Designing a small helical binder for a globin surface

The chemical problem at this site was to cover exposed hydrocarbon while accommodating the charges around it. The target, a globin domain-containing protein from Lentisphaera araneosa, presented phenylalanine, leucine and isoleucine side chains among acidic and basic ones. All structures and binding outcomes here were computed, and none was measured.

Target sequence: MNEIDFNKLFNDSYEYIQNHSDEFYDCFYQHFIESSPKIGEKFTGVNLENQKLMLQQAISHTIGFFVTKTASPYILNIAKQHQNLGVSDEMYELFMTSLIFTLEKQYPHYTAECGLAWRIFMSPALELMKHINDV

Starting binder, 68 residues: MSIVDVIKELLKKKDSSEAKKLFDKVFELMDDFFDSAQEYDKSYVKGVVNSLKEDIEEFLEEKEEEEE

Computed backbone of the complex, before any changes:
């Protein structure tokens, strides 16, 4: 088995997303909102254009957490907001499955290794949010 | 018990040779994070390790299904 270069897999796919952001996040939110009635209810009447911009920023801070090993004030604030909204561990998993689904659908070079790279890079921040939610 | 000891216990169950190699690569990728882990709550770090273990196992199962 060849060496899996998780850094390259993540960086190449993230660059693709940044260059196709509107199409990517439209597909993501359509899948995510439809994945659960509870999630759909949270987005009733919400301006999705604002949500797409906020998600791009959140992913950037999540990557920053992985790189710096330090949760930014931005990440901690998001975790508190999600706790106040009653975001569950299941909803975090549906977020990841929707993200991976969208990558698989739209990224021409997607492989299962790419999906694993995203779960690795996102895991410190997502697990921190789940941990804060449980305290 | 140190965080390293917790990680070793979680990985001590019978994993395939391929799963163990992949675990080693992922933990090497994240070695700076785990070096800082003593500054974090042990429950949080255990959550990260368990999540990564599950992701790796699901990835390997997915690869087996694709080869069918």
């Amino acid at each position: 088995m060849n060496e899996i270069d998780f850094n390259k897999l993540f960086n190449d796919s993230y660059e693709y997303i940044q260059n196709h952001s509107d199409e990517f996040y439209d597909c993501f939110y359509q899948h995510f909102i439809e994945s659960s009635p509870k999630i759909g209810e949270k987005f009733t009447g919400v301006n999705l254009e604002n949500q797409k911009l906020m998600l791009q920023q959140a992913i950037s801070h999540t990557i920053g957490f992985f790189v710096t090993k330090t949760a930014s004030p931005y990440i901690l604030n998001i975790a508190k907001q999600h706790q106040n909204l009653g975001v569950s561990d299941e909803m975090y998993e549906l977020f990841m499955t929707s993200l991976i689904f969208t990558l698989e659908k739209q990224y021409p070079h997607y492989t299962a290794e790419c999906g694993l790279a995203w779960r690795i890079f996102m895991s410190p921040a997502l697990e921190l949010m789940k941990h804060i939610n449980d305290v | 018990m140190s965080i390293v000891d917790v990680i070793k216990e979680l990985l001590k169950k019978k994993d395939s040779s391929e799963a163990k190699k992949l675990f080693d690569k992922v933990f090497e990728l994240m070695d700076d994070f785990f070096d800082s882990a003593q500054e974090y709550d042990k429950s949080y770090v255990k959550g990260v390790v368990n999540s990564l273990k599950e992701d790796i196992e699901e990835f390997l199962e997915e690869k087996e299904e694709e080869e069918e």

The binder met the target mainly through its second and third helices and the loop between them. A script mutated the binder, building each variant on the best design so far, the incumbent. Because mutations came in groups, no outcome could be assigned to one alone.

What D41E/D55E/F59Y produced was far weaker predicted binding. In the starting binder, loop residue D41 lay against target H131, while on helix 3, D55 formed a salt bridge with target R119 and F59 covered target A112, E113 and L116. The variant could not be placed reliably. Longer acids or an added hydroxyl may have spoiled a close fit, however conservative they looked.

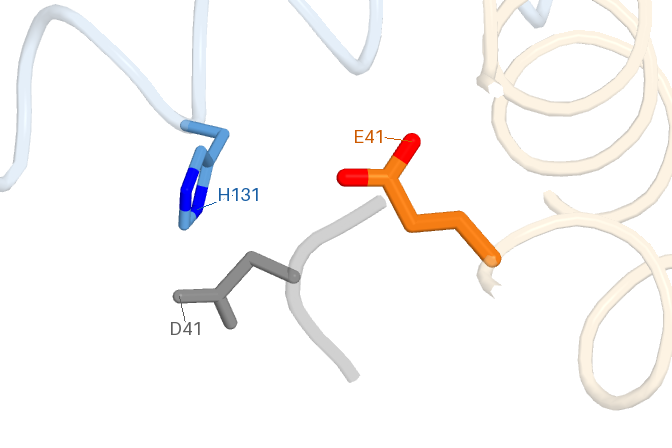
D41E near target H131, overlaid on the earlier pose, with the old side chain gray, the new one orange and target residues blue. Dashes in these pictures mark polar contacts in a single prediction; a bond that most other predictions lack is treated as absent in the text.

The L22V/K25E/E68Q variant was predicted to bind more avidly than the incumbent, and replaced it. On helix 2, L22 had rested on target F6, whereas V22 only grazed target I4 and L116. K25 had paired with target E3; E25 instead hydrogen-bonded to the backbone of target I4. Position 68 made no lasting contact in either form. Binder L29 also gained packing against target I120, and binder Y40 against target F65, suggesting that the helix and loop had settled more snugly.

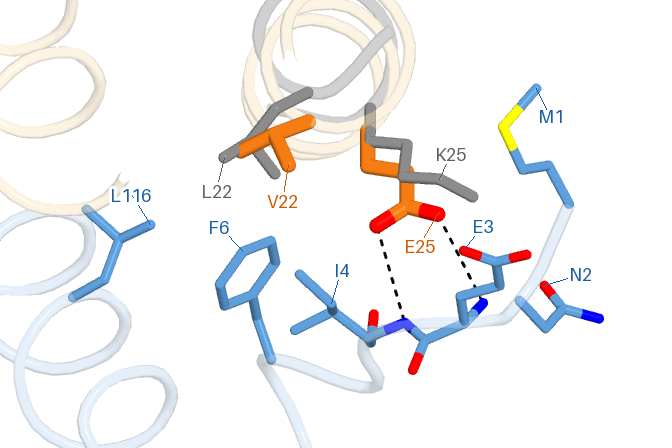
K25E and L22V with target M1, N2, E3, I4, F6 and L116.

The computed verdict on S36E/V48L/F59A was that it greatly weakened binding. Binder S36 had skimmed target K69, V48 had leaned on target E127, and F59 now reached target I4 as well as its earlier partners. No dependable pose emerged. Alanine's methyl group probably could not fill the space of a phenyl ring.

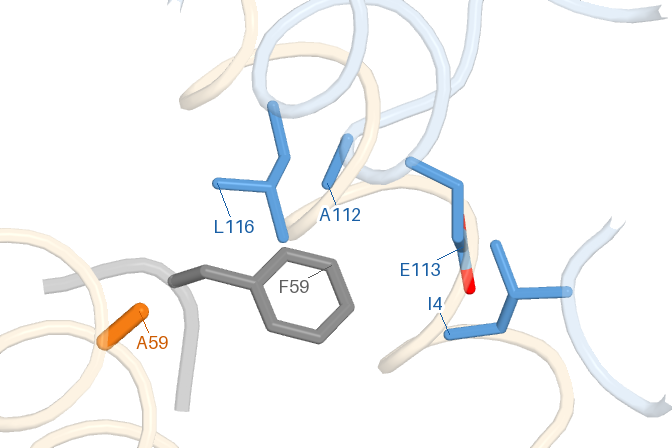
F59A overlaid on the earlier pose, with target I4, A112, E113 and L116.

Had K21W/D32Q/Y44E been adopted, the incumbent would have given way to a much poorer predicted binder. K21 had touched target M1, and D32 had formed a salt bridge with target K69. Y44, on helix 3, had hydrogen-bonded to the backbone of target P124 and packed against target E127, L128 and H131. The new pose was uncertain, but glutamate would plausibly have lost that ring packing and repelled target E127.

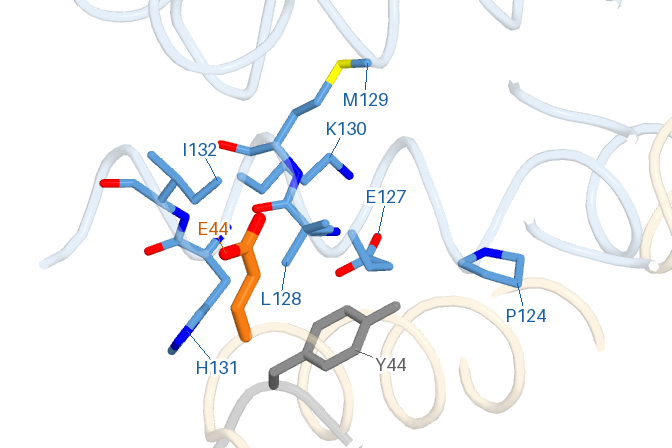
Y44E overlaid on the earlier pose, with target P124, E127, L128 and H131.

D32S/S36P/F59L was expected to weaken binding severely, and its position on the target was unresolved. Serine lacked the charge that paired with target K69, proline risked distorting helix 2, and leucine offered target L116 and its neighbors no flat aromatic face. Any of these could have been responsible.

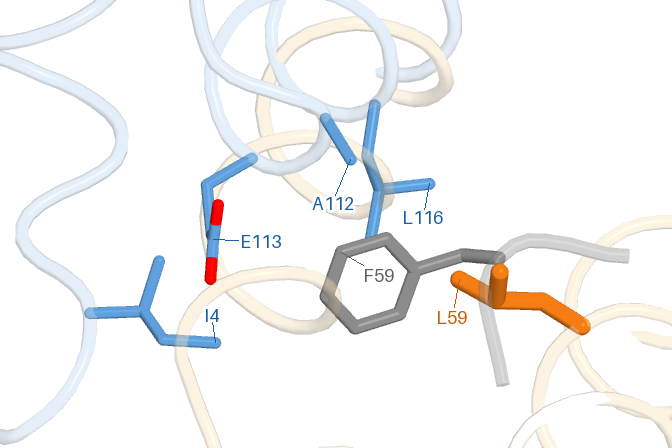
F59L overlaid on the earlier pose, with target I4, A112, E113 and L116.

For G47A/V48L/F59A, the prediction was binding greatly weakened relative to the incumbent, again without a trustworthy pose. Binder G47 had only brushed target E127. The recurrence of V48L/F59A cast suspicion on that pair, through crowding beside target E127 or a gap over target L116.

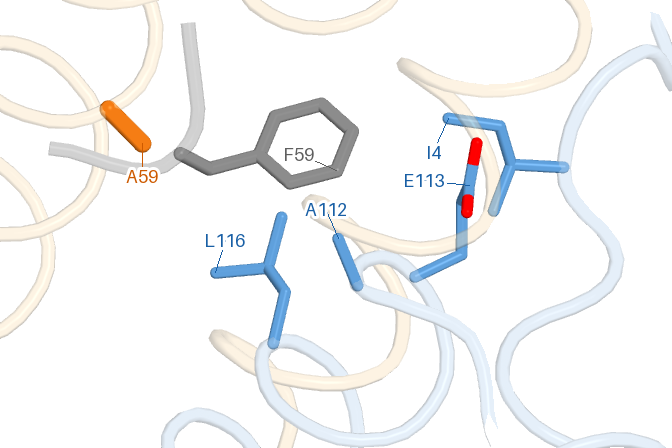
F59A overlaid on the earlier pose, with target I4, A112, E113 and L116.

What E25R/F33V/D55Y yielded was a large loss of predicted binding, with no reliable complex. Arginine could not accept a hydrogen bond from the target I4 backbone as E25 presumably had, and tyrosine could not form the salt bridge with target R119. Binder F33, on helix 2, had made only glancing contact with target K69 and P124.

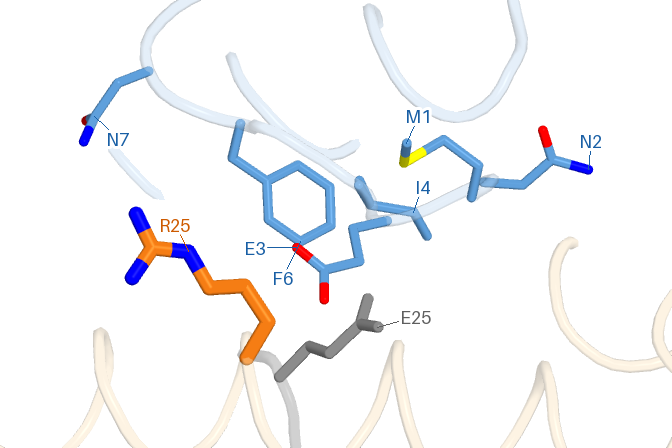
E25R with target M1, N2, E3, I4, F6 and N7.

The E25D/Y44R/E62M variant was predicted to bind less avidly than the incumbent. D25 lost the hydrogen bond to target I4, perhaps because it was too short. R44 still packed against target E127 and L128, but exchanged tyrosine's bond to target P124 for bonds to the backbone of target H131 and I132. M62 lost a faint contact with target A112. Binder L29 and M30 both left target I120, and new packing by M30 and F33 apparently did not compensate.

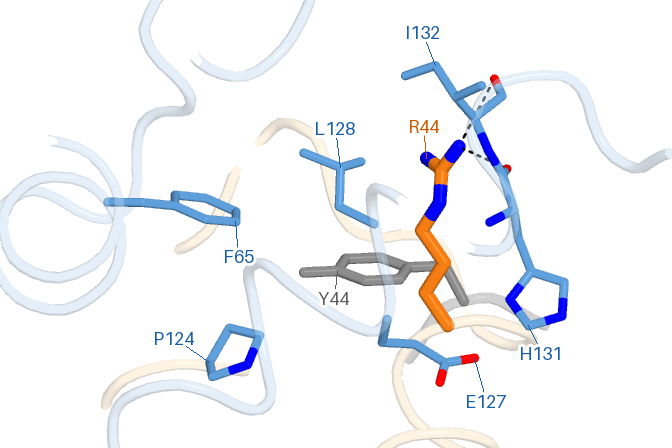
Y44R with target F65, P124, E127, L128, H131 and I132.

The modelled effect of V22W/D32T/K63R was to weaken binding. W22 pressed more fully against target I4 and L116, but T32 lost the salt bridge to target K69, and R63 lost the one K63 had made with target E113. The binder shifted, bringing its N-terminus against target R119 while E25 left target I4, V26 left target I120 and L29 left target F66. The bulky indole may have won local contact by displacing its own helix.

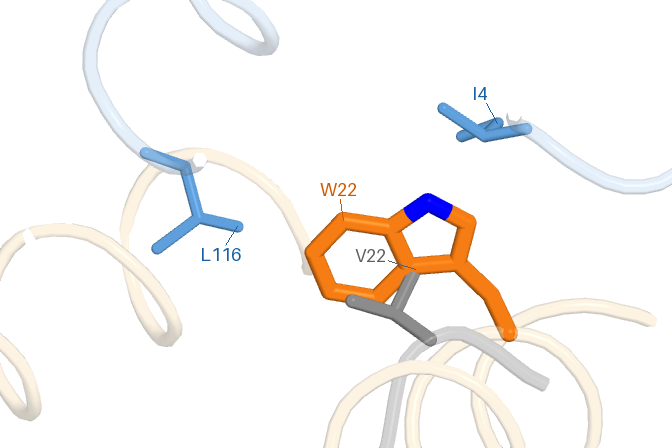
V22W with target I4 and L116.

With F33L/D55F/F59K in place, the variant was predicted to fall far behind the incumbent, and no convincing pose was found. Besides shrinking the ring at position 33 to a leucine, it removed the acid facing target R119 and put a charge where F59 had covered target L116. Both changes on helix 3 plausibly mismatched their surroundings.

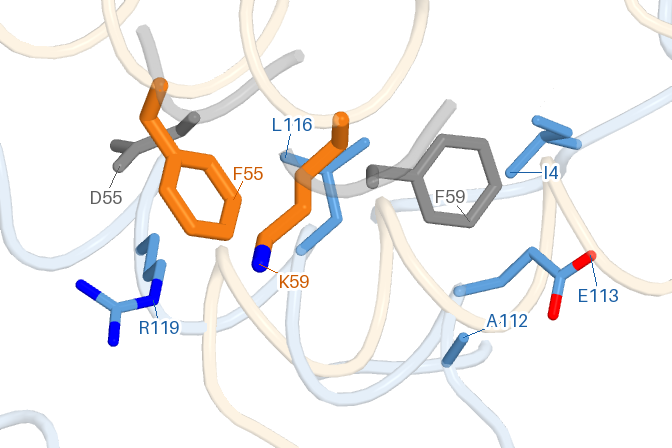
F59K and D55F overlaid on the earlier pose, with target I4, A112, E113, L116 and R119.

K21V/S51V/K63R was expected to reduce binding sharply. Binder K21 had touched target M1, S51 had hydrogen-bonded to target E127, and K63 had paired with target E113. The variant's contacts could not be established. Valine at position 51 may have been a poor neighbor for a carboxylate, since it offered neither a hydrogen-bond donor nor a charge.

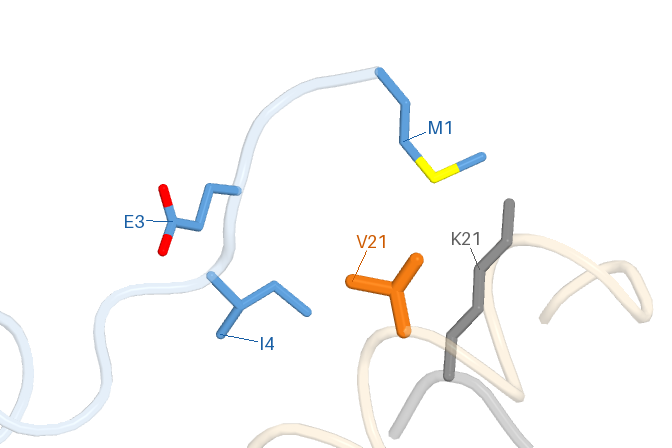
K21V with target M1, E3 and I4.

For D32A/F33M/L52H, the computed call was much weaker binding, with the pose left in doubt. The mutations at positions 32 and 33 removed an acid and a ring beside target K69. L52, on helix 3, had packed against target I120, a nonpolar partner likely to suit histidine less well.

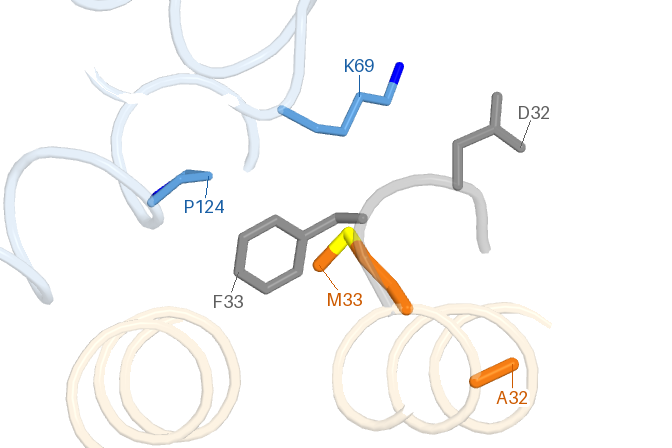
F33M and D32A overlaid on the earlier pose, with target K69 and P124.

What E18R/L29V/S51R produced was tighter predicted binding, and this variant became the incumbent. Position 18 had no stable target contact before or after. V29 kept target F6 and I120 but released target F66, and binder Y40 left target F65. R51 still lay against target E127, though without serine's hydrogen bond and near the like charges of target R119 and K130. These contacts did not explain the gain.

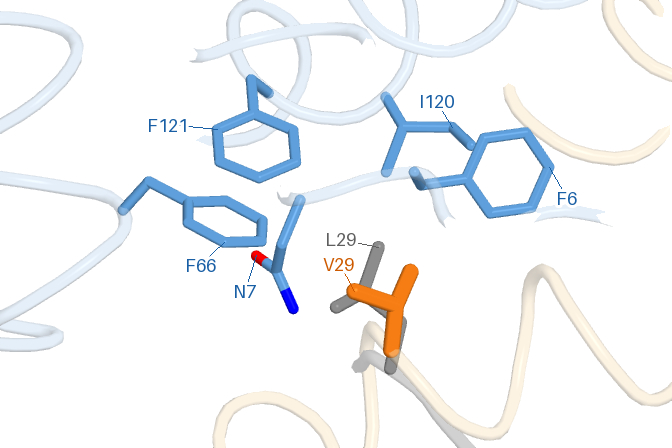
L29V with target F6, N7, F66, I120 and F121.

The V26A/G47A/I56V variant was predicted to bind far less avidly than the incumbent. V26, on helix 2, had packed against target F6 and I120, which A26 scarcely reached. Positions 47 and 56 kept their slight contacts with target E127 and L116, respectively. Binder V29 moved from target I120 to F66 and F121, E25 approached the like-charged target E3, and D55 lost its salt bridge. Underfilling the hydrophobic center may have unsettled the polar edges too.

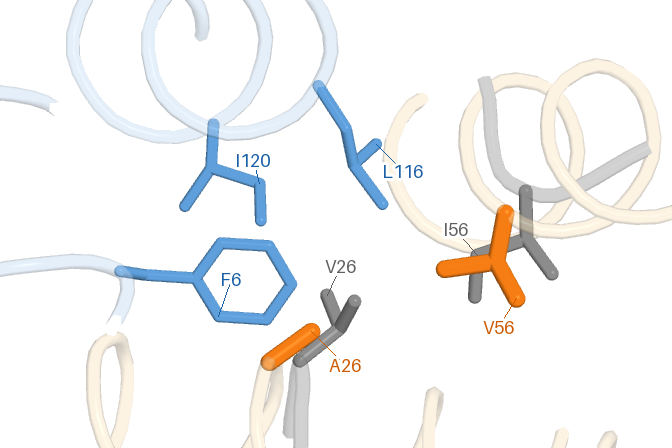
V26A and I56V with target F6, L116 and I120.

The estimate for D55Y/I56M/F59R was a steep drop in predicted binding, without a credible pose. The variant removed the acid paired with target R119, lengthened a side chain that had just reached target L116, and replaced the phenyl ring with a cation. Any attraction to target E113 was apparently insufficient.

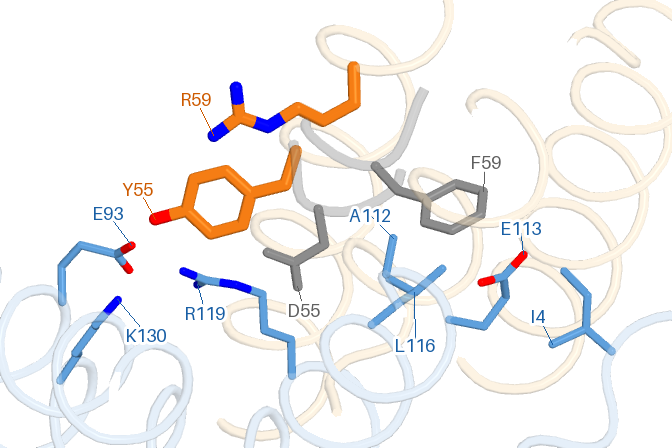
F59R and D55Y overlaid on the earlier pose, with target A112, E113, L116 and R119.

Had V48H/R51Y/F59Y been kept, the displaced incumbent would have been by far the better predicted binder. Two rings replaced side chains lying against target E127, possibly crowding it, and a hydroxyl was added to the ring covering target A112, E113 and L116. No firm pose was available to separate these effects.

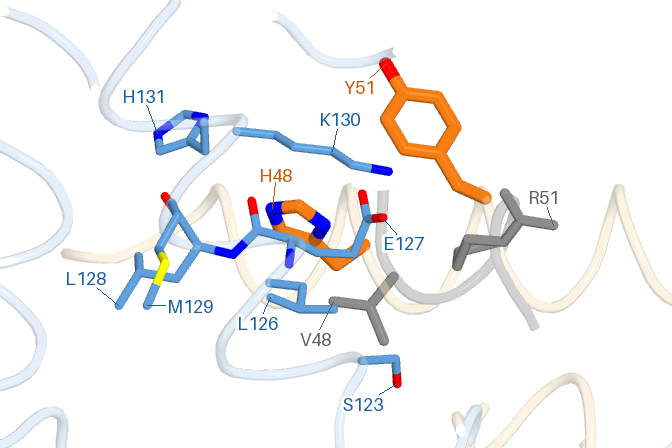
R51Y and V48H overlaid on the earlier pose, with target S123, E127, L128, K130 and H131.

The best design therefore carried L22V/K25E/E68Q and E18R/L29V/S51R. It had a confidently modelled interface and was predicted to bind far better than the start.

Final binder: MSIVDVIKELLKKKDSSRAKKVFDEVFEVMDDFFDSAQEYDKSYVKGVVNRLKEDIEEFLEEKEEEEQ

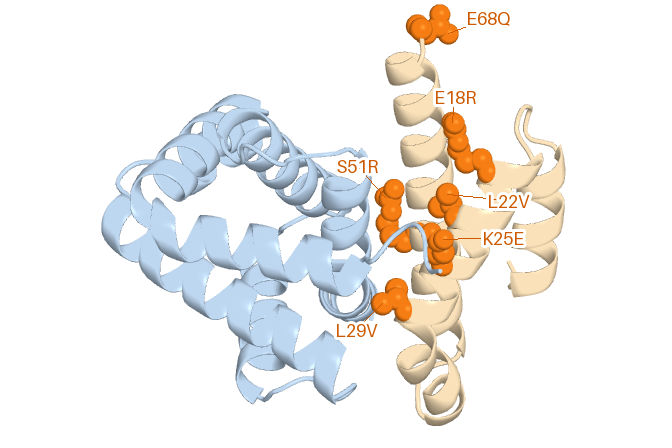
The final complex, with the target pale blue, the binder pale orange and side chains that differ from the start as orange spheres.

The predictions favored a hydrophobic center of moderately sized side chains, with binder V26, V29, M30 and L52 covering target F6, F66 and I120. They favored an aromatic residue at each end of helix 3's contact face: Y44 by target P124, L128 and H131, and F59 over target A112 and L116. Every variant that replaced F59 fared far worse, although it was never changed alone.

At the edges, the predictions favored glutamate at binder position 25 for the target I4 backbone, aspartates at 32 and 55 beside target K69 and R119, and lysine at 63 for target E113. Valine at 48 and serine or arginine at 51 suited target E127. The changes to avoid, on this grouped evidence, were shrinking V26, adding bulk at 22 or 48, putting polar groups at 52 or 59, and removing the acids that faced the target's basic residues.